Scientist: The target is a DUF6875 domain-containing protein from Actinomycetes. Its sequence is MLSHPAGDVSLFEPGHPDLPPAAEVVLAWARSYLCRPHPDLGRGGDVCPYTALSLERGGLFLAVHPGRPDLRAVMTAYRDWFPELPPRAWPAARYRTVLVVLPDVPPGEIDRAQRELKPGFVERGLMIGEFHPGPPSAQGLWNADFRPMRSPLPLLAVRHMVAADAPFLRSDPEQLAAYRRRFGDRGAHR

The starting minibinder, 64 residues long, is MKESKKEKLIELFGEDIKFFFGYLDDKPDKDIDKLIEKASAVKDDPEKGDEELFFLLSEVIFFR

Predicted starting complex, target first:
């Protein structure tokens, strides 16, 4: 278990003996869903290509916050801590992933939190993703009938922005500018 | 994707590239050849090679 120096938040590695039950549920889901192909995905490969590699390189961490925490405060703490987490060496650092499990937060509040917090994450070269058991709003990029952002428990996920993220950023001028600062114009037009 | 191209990709990117073979199998051979060419040209700078890989994989992410 990793504890932030400020003491507000902690992270568990997947193999930790005291991994909370909610984190075990999410980890099993990540292995069986994110790390596998899906017939409705609309492309080849795993649902998320980074999750299996993140697990392999010790870059996936889990947290559980029961009840109705202040999502801005909690997620800002993980956002600011994220760059300091292991692995720090390239390329393993690229695949670093934090899954913040929020078992008692309603789906609408998860969606609102992601929407409201995304600008502060994107400004810092990070992405925040919303998953929950309710009907997800996000369509799959490769199949509009697929809803990839479905999980057994509500959660917010954190990862590095990558060159492939342009489709999620180009419709907002400030988010596109943040993308361009990191990847230039090449990816922005695709 | 031919086995010889898989071997070249492993040589250029290390064993981690195997995690992306499912995506790369859907790409045209010309795109794989261009990736190999570009990554070979910058083999002393692994970060530049990785950027070429992730530009080719532009369709793999679904966080918004």
């Amino acid at each position: 278990m990793l504890s932030h120096p400020a003491g507000d938040v902690s992270l568990f590695e997947p193999g930790h003996p005291d991994l909370p039950p909610a984190a075990e549920v999410v980890l099993a889901w990540a292995r069986s869903y994110l790390c596998r192909p899906h017939p409705d995905l609309g492309r080849g490969g795993d649902v998320c290509p980074y999750t299996a590699l993140s697990l392999e390189r010790g870059g996936l961490f889990l947290a559980v916050h029961p009840g109705r925490p202040d999502l801005r405060a909690v997620m800002t703490a993980y956002r600011d801590w994220f760059p300091e987490l292991p692995p720090r060496a390239w390329p393993a650092a690229r695949y670093r992933t934090v899954l913040v499990v929020l078992p008692d937060v309603p789906p609408g509040e998860i969606d609102r939190a992601q929407r409201e917090l995304k600008p502060g994450f994107v400004e810092r070269g990070l992405m925040i993703g919303e998953f929950h058991p309710g009907p997800p709003s996000a369509q799959g990029l490769w199949n509009a009938d697929f809803r990839p952002m479905r999980s057994p428990l509500p959660l917010l996920a954190v990862r590095h922005m990558v060159a492939a993220d342009a489709p999620f950023l180009r419709s907002d001028p400030e988010q596109l500018a943040a993308y361009r600062r990191r990847f230039g114009d090449r990816g922005a037009h695709r | 994707m031919k086995e010889s191209k898989k071997e070249k990709l492993i040589e250029l990117f290390g064993e981690d590239i195997k995690f992306f073979f499912g995506y790369l199998d859907d790409k045209p051979d010309k795109d794989i050849d261009k990736l190999i060419e570009k990554a070979s040209a910058v083999k002393d700078d692994p970060e530049k090679g990785d950027e070429e890989l992730f530009f080719l994989l532009s369709e793999v992410i679904f966080f918004r």

Where does it sit?

Colleague: Against the target's P49, Y50, L53 and A163, with arginines such as R57 and R186 nearby. All structures and binding effects here are computed rather than measured. Changed residues are always the binder's, and the residues they touch are the target's.

Scientist: Take K to Y at position 38, F to W at 54 and E to Q at 59. K38 has no steady partner, F54 touches Y50, R94 and Y95, and E59 meets R43 and W142. Is predicted binding unchanged?

Colleague: Yes, roughly, so the start remains the working design. The binder shifts: W54 keeps only R94, Q59 grazes R190, and Y38 stays unengaged. A new salt bridge from binder D50 to target R94 may compensate.

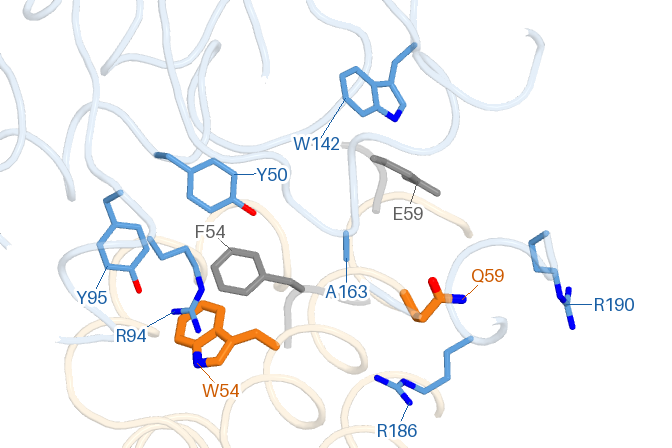
F to W at 54 and E to Q at 59 near target Y50, R94 and W142, with old side chains gray, new ones orange and target residues blue. The close-ups each come from a single predicted structure, whose polar contacts are dashed; the description keeps to bonds found in a majority of the models.

Scientist: Next, F to Y at 20, G to E at 22 and I to L at 61. F20 lies against P49, Y50 and L53, G22 brushes G44 and G45, and I61 touches F168. Which design is expected to bind more strongly?

Colleague: The working design, by prediction. The variant has no reliable placement. A hydroxyl may suit F20's nonpolar surroundings poorly, but no change is isolated.

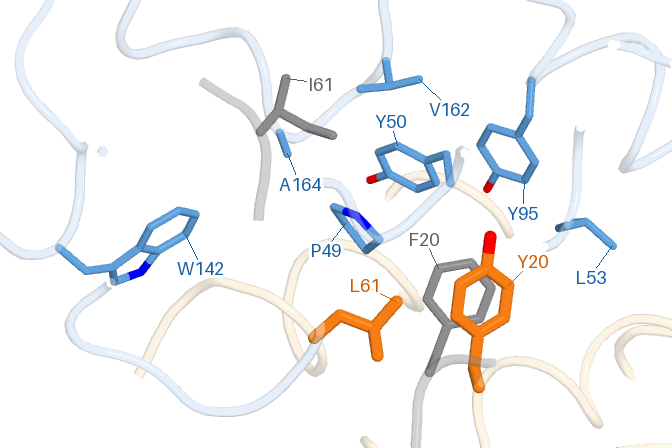
F to Y at 20 and I to L at 61, with target P49, Y50 and L53.

Scientist: Would F to I at 19, where the ring meets A52, L53 and E56, be expected to raise or lower binding?

Colleague: Lower it, the model predicts, and the variant cannot be placed with confidence. Branched isoleucine perhaps covers this surface less well than a flat ring.

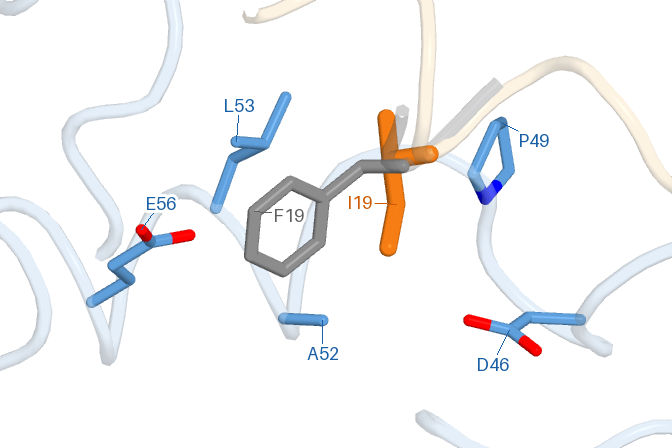
F to I at 19, with target A52, L53 and E56.

Scientist: Consider D to T at 26, E to S at 59 and F to M at 63. D26 hydrogen-bonds to G44's backbone, E59 meets R43 and W142, and F63 touches G129, F131, A157 and R159. Is the effect positive, negative or null?

Colleague: Negative, as computed. The placement is uncertain, so contacts cannot say which change is responsible.

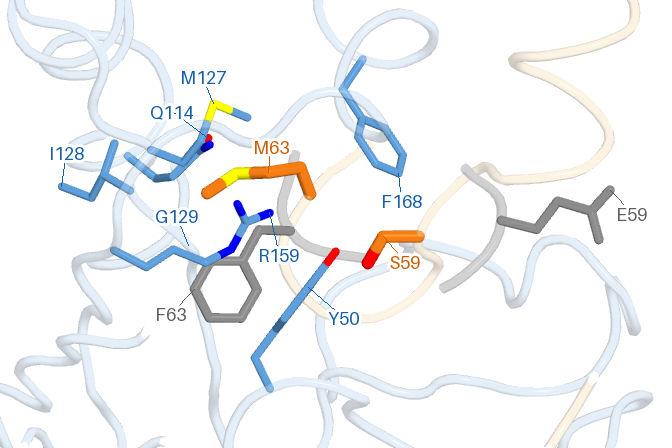
F to M at 63 and E to S at 59, with target Y50, G129 and R159.

Scientist: Now E to D at 52, F to Y at 54 and I to E at 61. E52 forms a salt bridge with R186, F54 touches Y50, R94 and Y95, and I61 touches F168. Is modelled affinity gained or lost?

Colleague: Neither; predicted affinity is about conserved, and the working design stands. In a shifted pose, the shorter D52 hardly reaches R186, Y54 keeps R94 and E61 has no steady partner. The contacts don't explain why this costs so little.

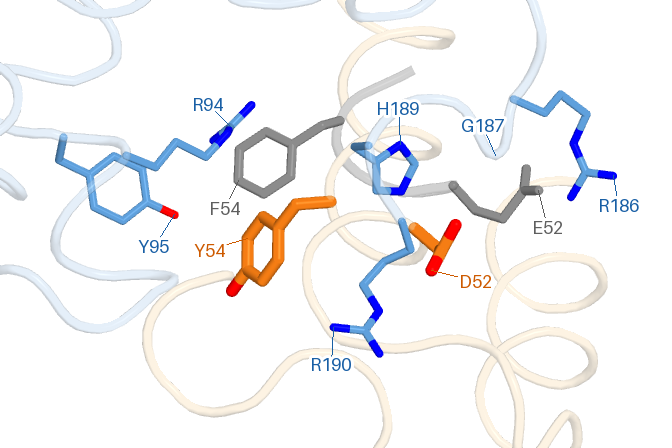
F to Y at 54 and E to D at 52 near target R94 and R186, with the old binder overlaid on the new pose.

Scientist: With F to L at 20, replacing the ring against P49, Y50 and L53, is the binder expected to be stronger or weaker?

Colleague: Weaker, by prediction, with no dependable pose. Leucine is also hydrophobic, so phenylalanine's size and shape probably matter here.

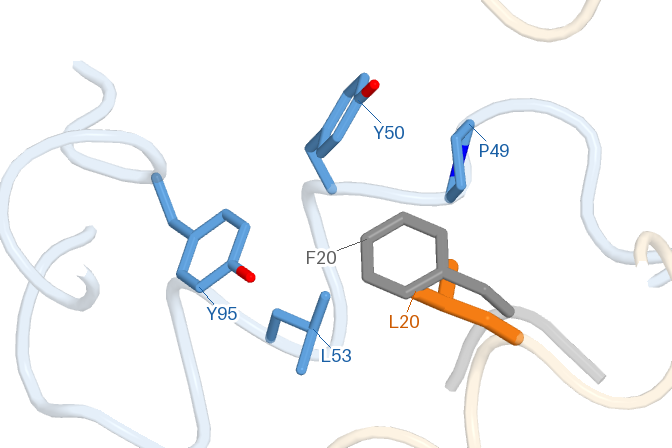
F to L at 20, with target P49, Y50 and L53.

Scientist: Take F to V at 55, I to L at 61 and F to M at 62. F55 touches A163, R186 and G187, I61 touches F168, and F62 touches C48. Does computed binding stay the same?

Colleague: No, predicted binding goes down, and the placement is unclear. Losing both rings may remove useful packing, though the changes can't be separated.

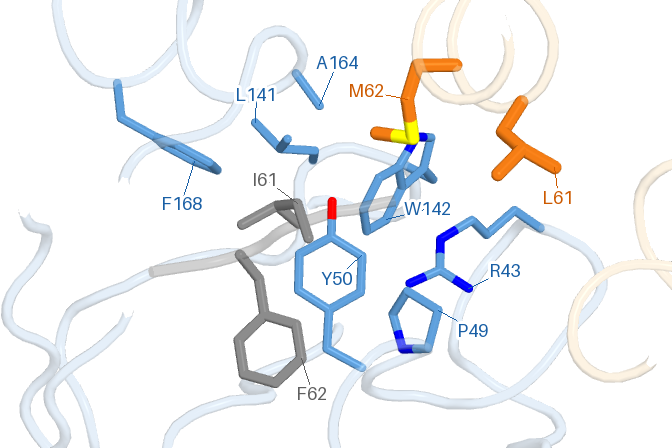
F to M at 62 and I to L at 61 near target P49, W142 and F168, with the variant overlaid on the earlier pose.

Scientist: How does D to H at 26, where the aspartate hydrogen-bonds to G44's backbone, rank against the working design?

Colleague: They look equivalent in the predictions, so it isn't kept. H26 rests against G44, suggesting that the hydrogen bond is dispensable.

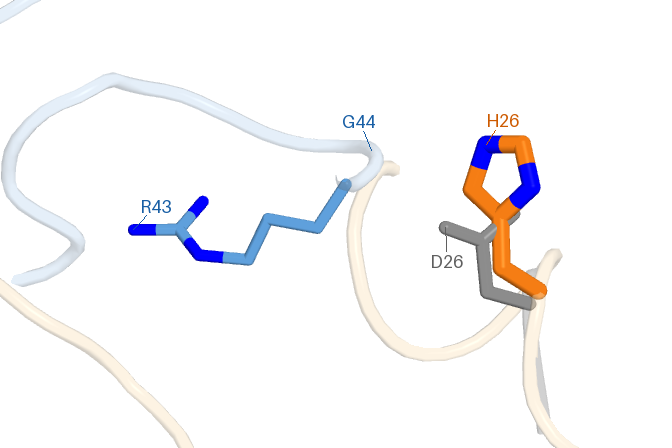
D to H at 26, with target R43 and G44.

Scientist: S58 only grazes A164. Would S to T at 58 raise or lower predicted binding?

Colleague: Raise it greatly, the model predicts, and this becomes the working design. T58 nestles against A163 and A164, the pose shifts, and binder D50 gains a salt bridge to target R94. The added methyl probably fills space beside those small, nonpolar alanines.

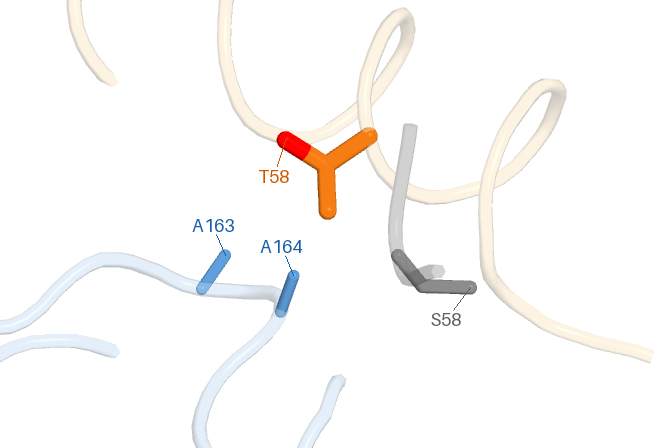
S to T at 58 near target A163 and A164, with the old binder overlaid on the new pose.

Scientist: Next, F to H at 19, Y to M at 23 and L to F at 24. F19 meets A52, L53 and E56; Y23 touches G44, G45 and P49 and hydrogen-bonds to D46's backbone; L24 has no steady partner. What is the expected effect on affinity?

Colleague: Strongly positive, as computed, so all three join the working design. H19 keeps A52 and L53 and hydrogen-bonds to E56, M23 lies against R43 and P49, and F24 stays unengaged. Binder F62 also gains target Y50. A polar ring plausibly suits the acidic E56, but the credit belongs to the set.

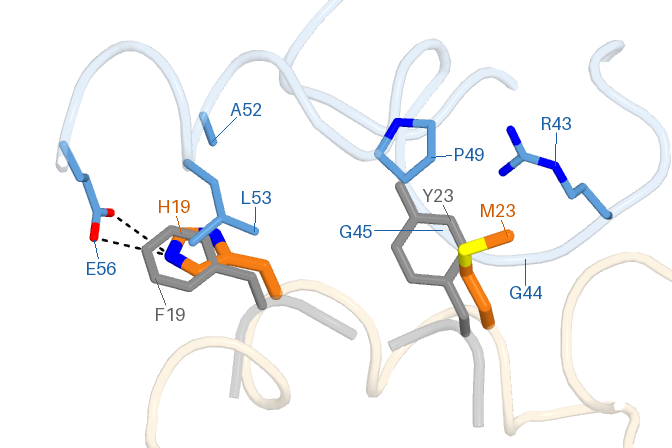
Y to M at 23 and F to H at 19, with target R43, P49, L53 and E56.

Scientist: Consider D to M at 16, G to S at 22 and M to Q at 23. D16 touches L53 and pairs with R57, G22 brushes G44 and G45, and M23 meets R43 and P49. Does modelled affinity rise or fall?

Colleague: Predicted affinity falls sharply, and no trustworthy pose emerges. Methionine cannot form D16's salt bridge, and glutamine is more polar than M23; either could contribute.

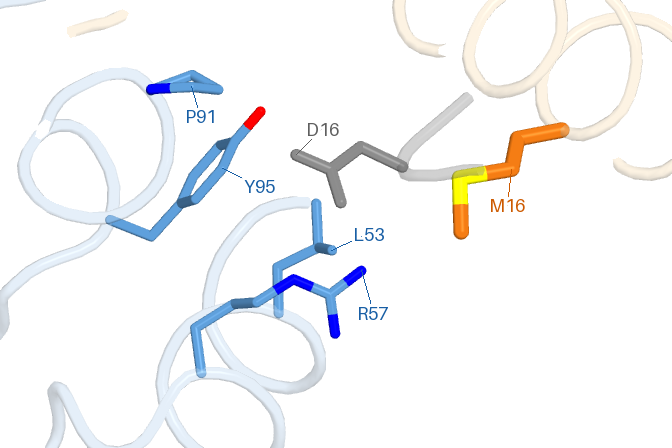
D to M at 16 near target L53 and R57, with the variant overlaid on the earlier pose.

Scientist: Now G to D at 22, D to K at 26 and F to Y at 54. G22 brushes G44 and G45, D26 brushes R43 and G44, and F54 now touches Y50, R94 and V162. Stronger or weaker?

Colleague: Much weaker, by prediction. D22 still only brushes the glycines, K26 loses contact, and Y54 hydrogen-bonds to R94 but leaves Y50 and V162. An earlier variant with Y54 held level, so crowding at 22 or lysine near target R43 may share the blame.

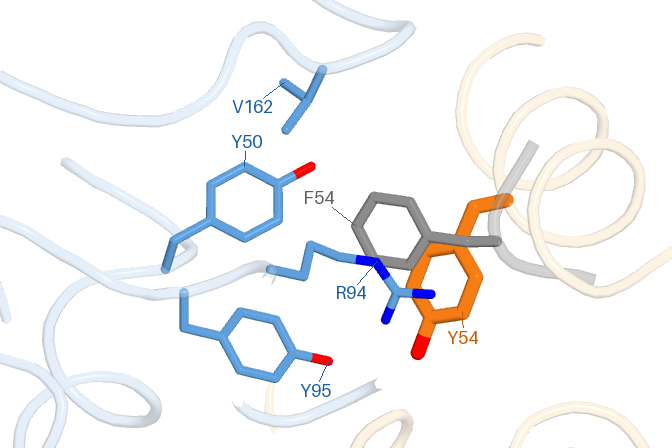
F to Y at 54, with target Y50, R94 and V162.

Scientist: Binder D50 touches P91 and pairs with R94. Does D to A at 50 leave predicted binding unchanged?

Colleague: No, computed binding goes down. A50 scarcely reaches R94, so the lost salt bridge and packing are the likely cause.

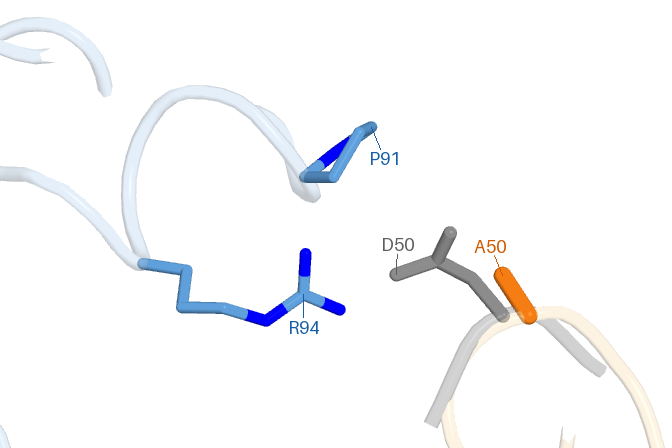
D to A at 50, with target P91 and R94.

Scientist: Take D to E at 16, D to E at 26 and R to L at 64. D16 meets L53 and R57, D26 brushes R43 and G44, and R64 now has no steady partner. Which design ranks higher?

Colleague: The working design is predicted to bind more strongly. The longer E16 keeps L53 but trades R57 for R94 and Y95, E26 loses contact, and L64 grazes R190. Binder E51 also loses its salt bridge to R182. The rearranged charge pairs may fit less well.

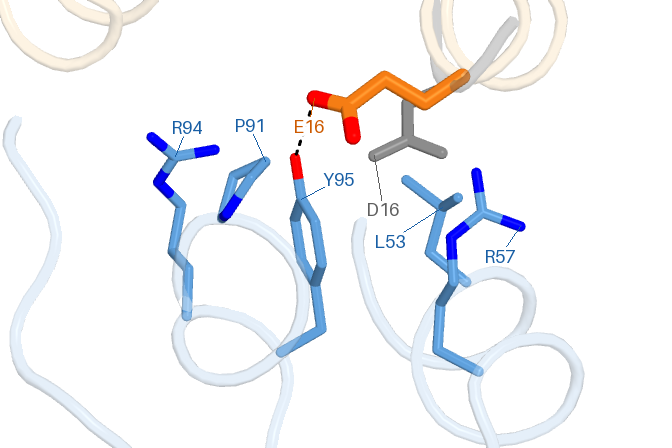
D to E at 16, with target R57, R94 and Y95.

Scientist: Would F to E at 54, replacing the ring against Y50, R94 and V162, be expected to raise or lower binding?

Colleague: Lower it, according to the prediction. The pose shifts, and E54 pairs with R94 and hydrogen-bonds to A163's backbone, while binder E51 loses R94. These polar contacts apparently don't repay the lost aromatic packing.

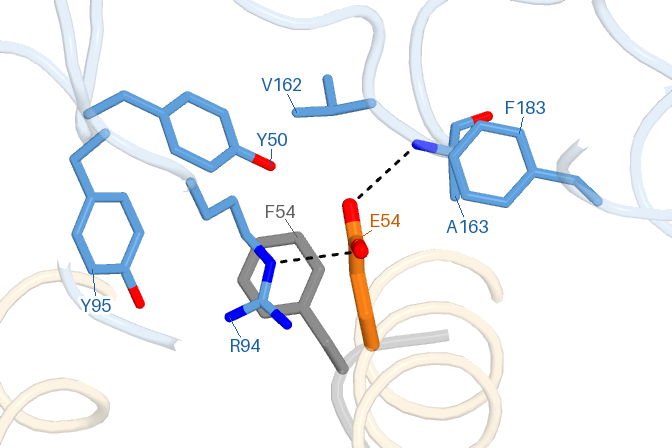
F to E at 54, with target Y50, R94, V162 and A163.

Scientist: F55 now touches A163, F183, R186 and G187. What effect does F to H at 55 have?

Colleague: A negative one, in the predictions. H55 keeps only R186, probably because the smaller, more polar ring fills this patch poorly.

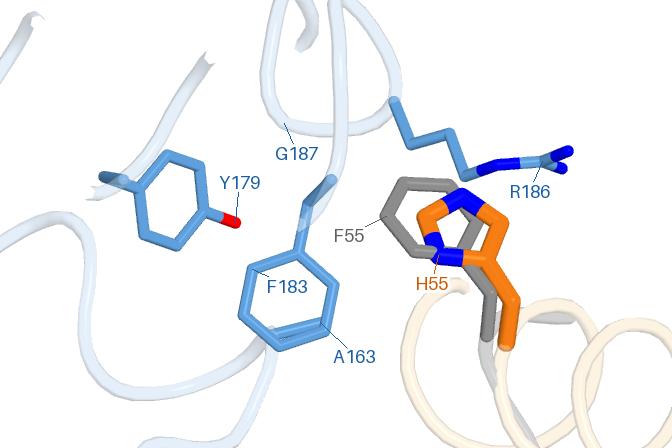
F to H at 55, with target A163, F183 and R186.

Scientist: Does R to N at 64, a residue with no steady partner, gain or lose computed affinity?

Colleague: It is predicted to lose affinity. N64 has no partner either, so local contacts don't explain it. Binder F62 loses target Y50 and W142, hinting at an indirect effect.

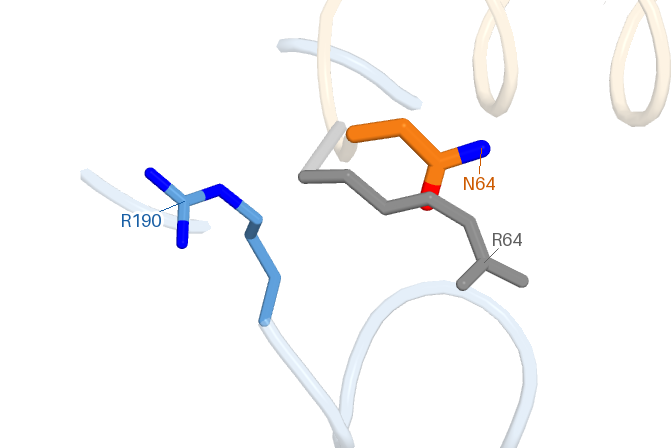
R to N at 64, with target R190.

Scientist: Which design is best overall?

Colleague: The one carrying H19, M23, F24 and T58. It is predicted to bind far better than the start, with a confidently modelled interface. Its sequence is MKESKKEKLIELFGEDIKHFFGMFDDKPDKDIDKLIEKASAVKDDPEKGDEELFFLLTEVIFFR

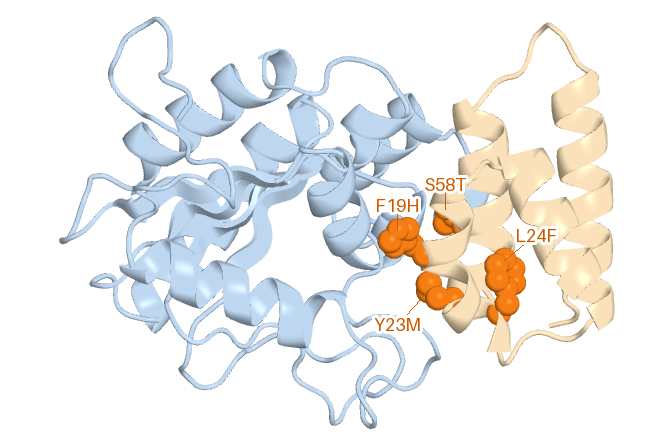
The final complex, with the target pale blue, the binder pale orange and side chains that differ from the start as orange spheres.

Scientist: So what does this target want from a binder?

Colleague: The predictions favor nonpolar packing bordered by acids. Phenylalanines carry the packing: F20 against target P49, Y50 and L53, F54 against Y50, R94 and V162, F55 against A163 and F183, and F62 against P49, Y50 and W142. Threonine at 58 suits target A163 and A164. H19 beside target E56 and M23 beside P49 are favored as a set with F24. Binder D16, D50, E51 and E52 pair with target R57, R94, R182 and R186, though only D50 is tested alone.

The predictions argue against aliphatic replacements for the rings at 19 and 20, glutamate at 54, histidine at 55, alanine at 50 and asparagine at 64. Every variant replacing G22 also fares worse, but always alongside other changes.